The target was a response regulator from Chloroflexota, possibly a single domain of it: MREFLAMTNRPSSSNNDMSVPNTSILQDQDSDTKSRHKVLIIEDTQELAEILQATLRRMNLTVFHASHGIRALEVYDAEHPDLVLLDIALPDMQGWKVLDTIKEQRRGGKLPIIIVITAYGDPANRLMGKLQEVHSYLVKPFTPDEIERAVAKALGLDRR

The starting design was a 72-residue minibinder: QPPRKLNPRERRRARKELIRKARKLKKIIKKEKGGGELTPKDKDDVMDFVNIEYLIAGDPELAALLRRLLNQ

Here is the predicted structure of the unmutated complex.
């Protein structure tokens, strides 16, 4: 178990230099055993969901997936993810209702970070994203790199 | 439940609701663009619109009407 040491990288320099542990935003992984952020992907298209899962797993994240709003809420209650990738067009309900339910159920608790991934780029859905205070709004089609960067930024990971 | 195809009566009702909700939405968008603060009622009205948009997703005629109404 590493202890937190103050960063002492200010001009101290010169000698055989200290091995100051590098503390970056990614240092939540400093805990060697509980490390991984949990992400829930809510997306009904199997091929896209598989791509998203592979992308996020390469980022060393713990990934859950649901293809329907009802199932997504069950997974959310069980796993309490740190971040949710939310598609608005789900087969059993529209995704904004999933988000409303999550916000109601987290009374007093921390809300997950929401990144919307959707084919809907129209003004009404974009305004709803603003009103719901989502972190990012990504309109399909997007690349795996775009998802990786949005998720990394949201979680405070490597900004590359 | 997945969205289903609308029968003629449902379609006529959806058309009327779409027109009404689109007018409210356009006022809210103008208000937000003009720097006005949006209220909880405004959020409910935007949600009502995205709900009907979801319900008509499989109807090309209503989708075309939606595009026309939002472009006015």
């Amino acid at each position: 178990m590493r202890e937190f040491l103050a960063m002492t990288n200010r001009p101290s320099s010169s000698n055989n230099d200290m091995s100051v542990p590098n503390t970056s935003i990614l240092q939540d992984q400093d805990s060697d055993t509980k490390s991984r952020h949990k992400v829930l992907i809510i997306e009904d298209t199997q091929e896209l969901a598989e791509i998203l899962q592979a992308t996020l797993r390469r980022m060393n994240l713990t990934v859950f997936h649901a293809s329907h709003g009802i199932r997504a809420l069950e997974v959310y209650d069980a796993e309490h993810p740190d971040l949710v990738l939310l598609d608005i067009a789900l087969p059993d309900m529209q995704g904004w209702k999933v988000l409303d339910t999550i916000k109601e159920q987290r009374r007093g608790g921390k809300l997950p970070i929401i990144i919307v991934i959707t084919a809907y780029g129209d003004p009404a859905n974009r305004l709803m994203g603003k009103l719901q205070e989502v972190h990012s709004y990504l309109v399909k089609p997007f690349t795996p790199d775009e998802i990786e960067r949005a998720v990394a930024k949201a979680l405070g990971l490597d900004r590359r | 439940q997945p969205p289903r195809k609308l029968n003629p009566r449902e379609r006529r009702r959806a058309r009327k609701e779409l027109i009404r909700k689109a007018r409210k939405l356009k006022k809210i968008i103008k208000k937000e663009k003009g720097g006005g603060e949006l209220t909880p009622k405004d959020k409910d009205d935007v949600m009502d619109f995205v709900n009907i948009e979801y319900l008509i997703a499989g109807d090309p005629e209503l989708a075309a009407l939606l595009r026309r109404l939002l472009n006015q």

The site combined a largely hydrophobic helical patch (target Trp96, Pro123, Ala124, Leu127, Met128 and Leu131) with a loop from Leu90 to Gln94 and polar residues including Lys97, Asp122, Asn125 and Lys130. The binder met it mainly through helix 2, helped by helix 1 and the connecting loop. All structures and binding effects described here were computed, not measured.

## Mutant 1

Binder Phe49, which touched target Ala124, was changed to Tyr, and Tyr54 to Phe. Tyr54 had rested against target Met93 and Gln94 and hydrogen-bonded to the Leu90 backbone. The pair was predicted to render the binder less potent than the starting design, which remained the running best. Both rings kept their packing, but the backbone bond disappeared. Either removing that hydroxyl or adding one at position 49 could have been responsible.

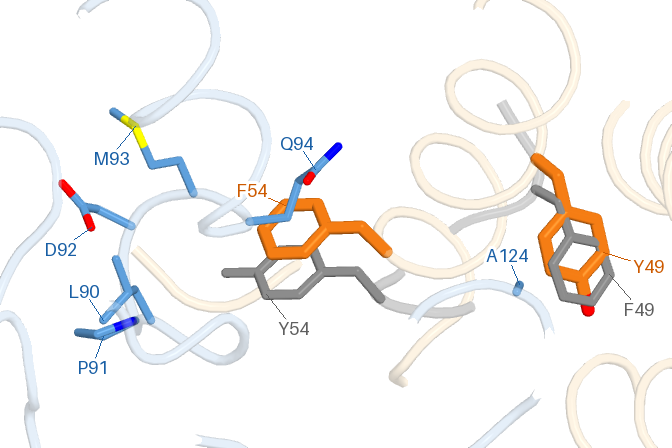
Tyr54 to Phe and Phe49 to Tyr near target Leu90 through Gln94 and Ala124, with old side chains gray, new ones orange and target residues blue. In every panel, a dashed line is a polar contact in that particular model; the text follows the consensus of the predictions, so the two can differ.

## Mutant 2

Binder Ile29, which grazed target Pro123 and Leu127, was changed to Leu, and Asn51, hydrogen-bonded to target Gln94, to Asp. The pair merited attention because it improved predicted binding, and it became the running best. Leu29 settled against target Pro123, while Asp51 kept the hydrogen bond and added a salt bridge to target Lys97. Closer packing and complementary charge may both have helped.

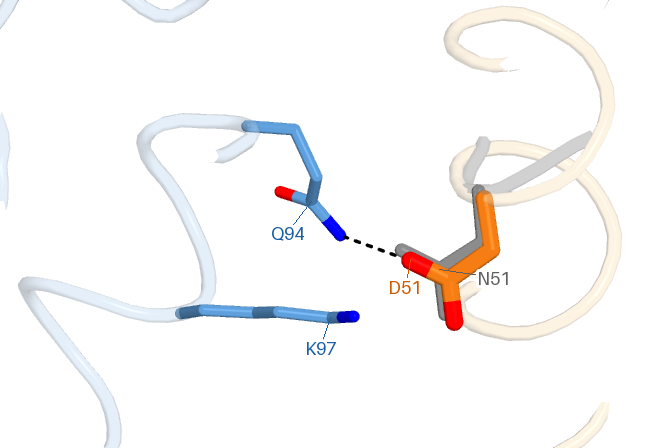
Asn51 to Asp beside target Gln94 and Lys97.

## Mutant 3

Binder Asp51, the partner of target Gln94 and Lys97, was changed to Ser, and Gly58, which had no lasting contact, to Gln. Here the changes lowered predicted binding and were dropped. Ser51 only brushed target Gln94 and formed no salt bridge, suggesting that it was too short for this position.

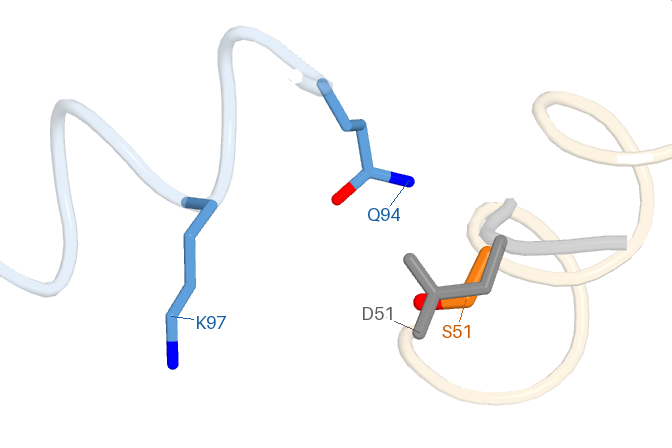
Asp51 to Ser beside target Gln94 and Lys97.

## Mutant 4

The changes were Asp51 to Gln, Glu53 to Gln and Tyr54 to Phe. Asp51 had engaged target Gln94 and Lys97, and Tyr54 the target loop; Glu53 had hydrogen-bonded to target Asn125 beside the like-charged Asp122. The mutant was predicted to be about as potent as the running best and was not kept. Both glutamines retained hydrogen bonds, but the salt bridge and the tyrosine's backbone bonds vanished. Relief of repulsion at position 53 may have offset those losses.

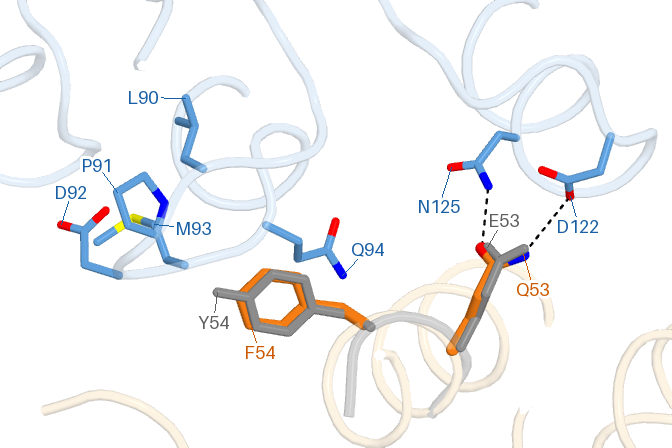
Tyr54 to Phe and Glu53 to Gln near target Leu90 through Gln94, Asp122 and Asn125.

## Mutant 5

Binder Glu53, beside target Asp122 and Asn125, was changed to Gln, along with Asp44 to Ala and Arg67 to Glu at positions without steady contacts. The combination was instructive because it hardly moved predicted binding, leaving the running best in place. Gln53 hydrogen-bonded to both target residues, so the contacts did not explain the lack of gain.

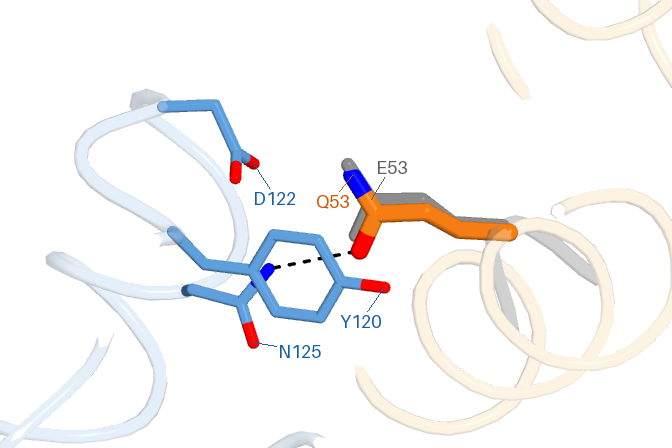
Glu53 to Gln near target Tyr120, Asp122 and Asn125.

## Mutant 6

The changes were Leu29 to Ile, Val46 to Ile and Glu53 to Phe. Leu29 had touched target Pro123, Val46 target Met128 and Leu131, and Glu53 target Asn125. Here predicted binding fell sharply, and the changes were discarded. The binder could not be placed reliably, so the cause remained uncertain.

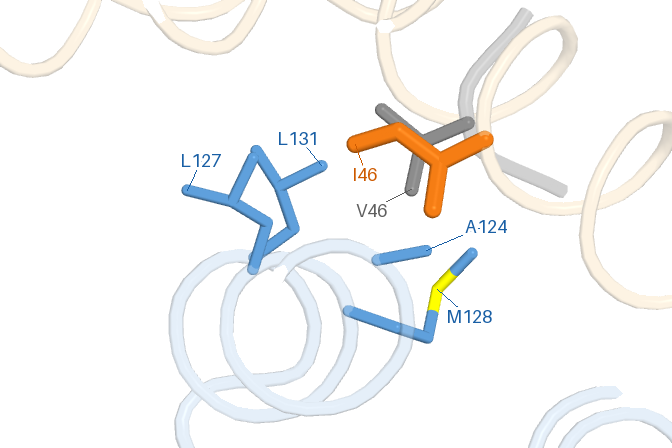
Val46 to Ile near target Ala124, Leu127, Met128 and Leu131.

## Mutant 7

Binder Leu29, against target Pro123, was changed to Tyr; Leu38, against target Leu127 and Leu131, to Arg; and Glu53, bonded to target Asn125, to Asp. The set was predicted to render the binder far less potent and was dropped. No dependable binding arrangement emerged. Placing a charge against two leucines was one plausible cause.

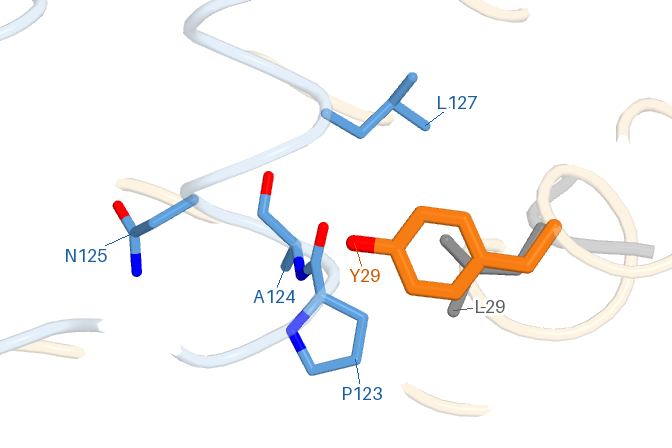
Leu29 to Tyr, laid onto the earlier design's pose, near target Pro123, Ala124 and Leu127.

## Mutant 8

The changes were Val46 to Trp, Met47 to Ile and Glu53 to Gln. The first two residues had together covered target Trp96, Met128 and Leu131, while Glu53 bonded to target Asn125. The set was notable because it severely impaired predicted binding, and it was not kept. The binder's placement was uncertain. Since Gln53 was tolerated elsewhere, the bulky tryptophan or branched isoleucine probably fitted poorly.

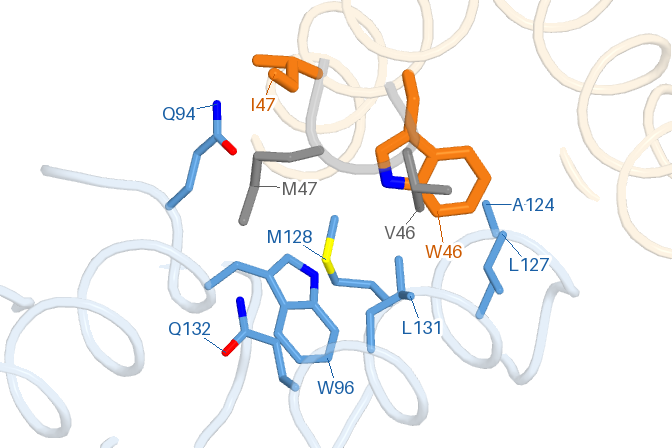
Val46 to Trp and Met47 to Ile near target Trp96, Met128 and Leu131.

## Mutant 9

Binder Val50, against target Ala124, was changed to Ala, and Tyr54, bonded to the target loop's backbone, to Phe. Here the pair greatly lowered predicted binding and was dropped. Ala50 touched target Gln94 instead, Phe54 met the loop without hydrogen bonds, and Glu53 lost its bond to target Asn125. Reduced hydrophobic bulk may have compounded the missing hydroxyl.

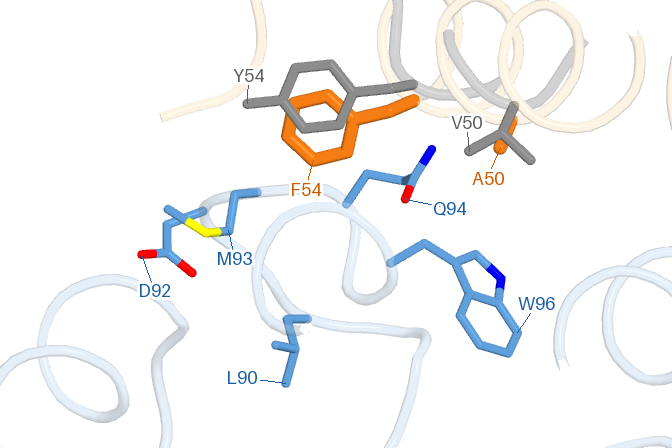
Tyr54 to Phe and Val50 to Ala near target Met93, Gln94 and Trp96, with the old binder laid onto the new pose.

## Mutant 10

In helix 1, Leu25 was changed to Ala and Glu32 to Asp. Leu25 had touched target Ala124, while Glu32 lay against target Leu127 and formed a salt bridge with Lys130. Predicted potency was about equal to that of the running best, which stood. Ala25 lost its contact, but Asp32 kept both interactions, and Val50 gained contact with target Trp96 and Asn125, perhaps compensating.

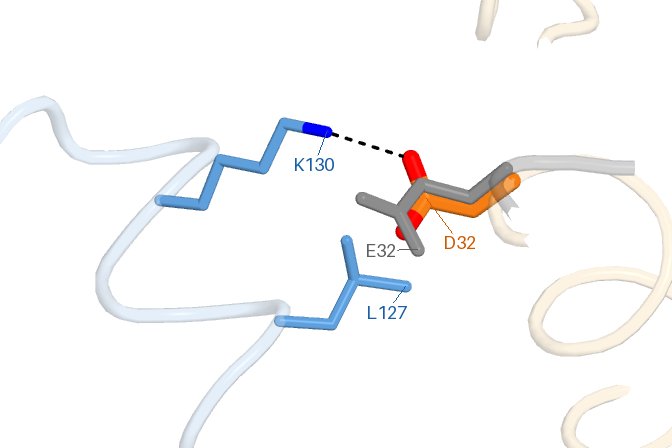
Glu32 to Asp beside target Leu127 and Lys130.

## Mutant 11

Binder Gln1, against target Pro91, and Leu38, against target Leu127 and Leu131, were both changed to Glu. The pair deserved a look because it badly impaired modelled binding; it was discarded. No reliable complex was predicted. As with arginine, a charge at position 38 may have suited the hydrophobic patch poorly, although neither was tested alone.

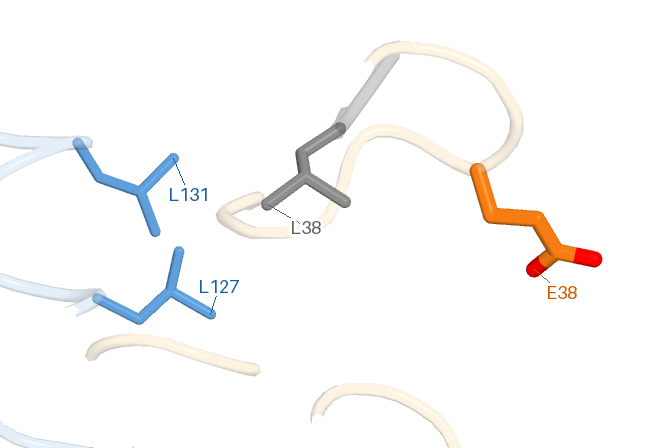
Leu38 to Glu, laid onto the earlier design's pose, beside target Leu127 and Leu131.

## Mutant 12

The changes were Met47 to Tyr, Glu53 to His and Tyr54 to Thr. Met47 had touched target Trp96 and Met128, Glu53 target Asn125, and Tyr54 the target loop. Here predicted binding dropped steeply, and the running best stood. Tyr47 and His53 hydrogen-bonded to target Asp100 and Asp122, respectively, but Thr54 made no lasting contact and Asp51 lost its salt bridge. These losses apparently outweighed the new bonds.

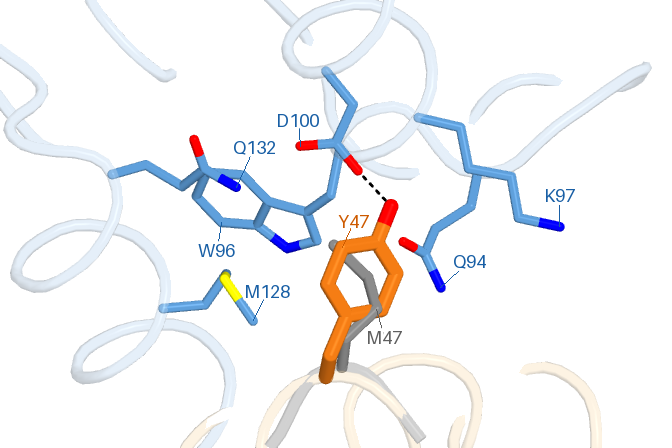
Met47 to Tyr near target Trp96, Lys97, Asp100 and Met128.

## Mutant 13

Binder Glu53, bonded to target Asn125, was changed to Asp, and Tyr54, bonded to the target loop, to Leu. The pair was predicted to leave the binder much less potent and was dropped. Asp53 lost its hydrogen bond yet stayed near target Asp122, while Leu54 touched target Gln94 and Tyr120 without backbone bonds. Repulsion probably persisted with less attraction to balance it.

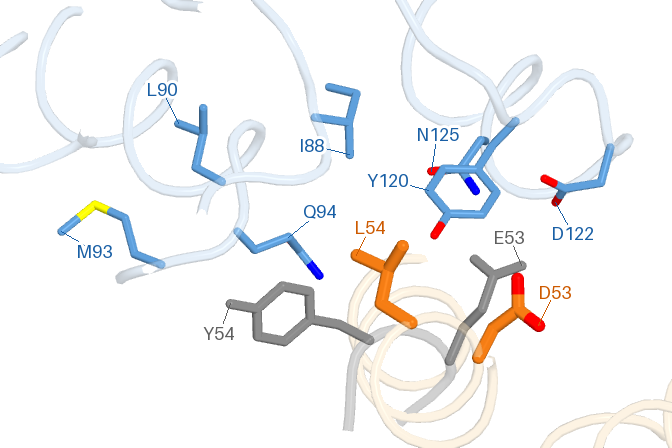
Tyr54 to Leu and Glu53 to Asp near target Gln94, Tyr120, Asp122 and Asn125.

## Mutant 14

Binder Leu18, without steady contacts, was changed to Val; Leu29, against target Pro123, to Ile; and Glu53, bonded to target Asn125, to Phe. The set was informative because it greatly impaired predicted binding, and it was not kept. Ile29 made only glancing contact, Phe53 lay against target Asp122, and Tyr54 lost its bonds to target Leu90 and Met93. A nonpolar ring beside a carboxylate may have contributed.

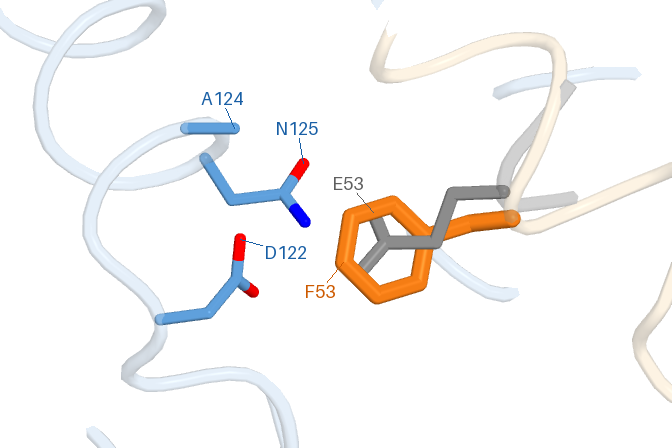
Glu53 to Phe near target Asp122, Ala124 and Asn125.

## Mutant 15

Binder Val50, against target Ala124, was changed to Leu; Glu53, beside target Asp122 and Asn125, to Gln; and Leu66, without steady contacts, to Glu. Here the changes raised predicted binding, giving a new running best. Leu50 reached target Ala124, Asn125 and Met128, Gln53 hydrogen-bonded to target Asp122 and Asn125, and Glu66 made no lasting contact. Since earlier Gln53 mutants had shown no gain, fuller packing by leucine likely contributed, although it was not isolated.

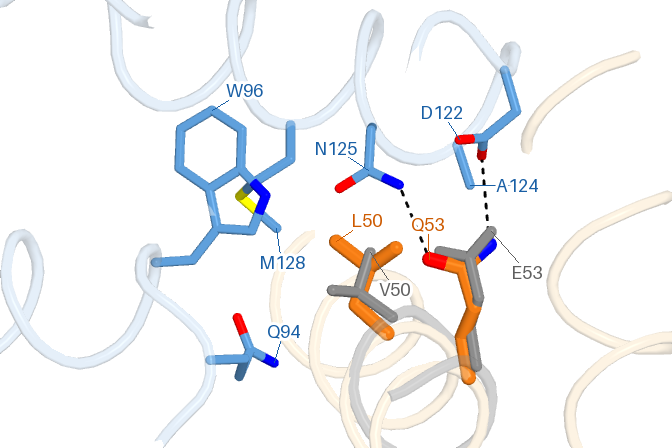
Val50 to Leu and Glu53 to Gln near target Asp122, Ala124, Asn125 and Met128.

## Mutant 16

Binder Gln1, against target Pro91, was changed to Val, and Lys43 to Met. Lys43 had lain along target Met128, Leu131 and Gln132, near the like-charged Lys103. Predicted potency stayed about the same, and neither change was kept. Met43 preserved the packing without the repulsion, while Val1 only grazed target Asp44 and Leu90. The effects may have been small or have cancelled.

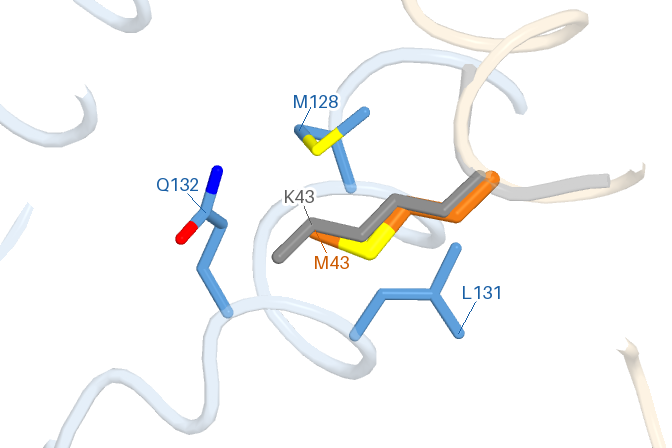
Lys43 to Met beside target Met128, Leu131 and Gln132.

## The design and its target

Mutant 15 was the overall best, with far better predicted binding than the start and a confidently modelled interface. It carried Ile29 to Leu, Val50 to Leu, Asn51 to Asp, Glu53 to Gln and Leu66 to Glu: QPPRKLNPRERRRARKELIRKARKLKKILKKEKGGGELTPKDKDDVMDFLDIQYLIAGDPELAALERRLLNQ

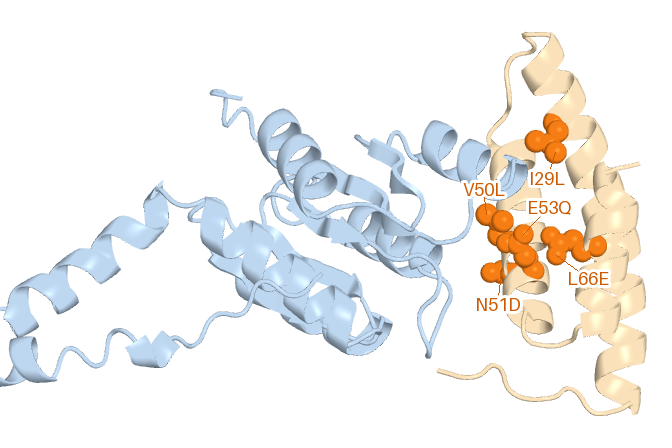
The final complex, with the target pale blue, the binder pale orange and side chains that differ from the start as orange spheres.

The predictions favored medium-sized hydrophobic side chains over the target's helical patch, supplied by binder Leu29, Leu38, Val46, Met47 and Leu50. Around them they favored matched polar groups: Asp51 for target Gln94 and Lys97, neutral Gln53 for target Asp122 and Asn125, and Tyr54, whose ring and hydroxyl both engaged the target loop.

Because changes always came in groups, the features to avoid were inferred from the mutants with weaker predicted binding: charge at binder position 38, extra bulk at 46, very small residues at 50 or 51, Asp or an aromatic ring at 53, and loss of the aromatic ring at 54.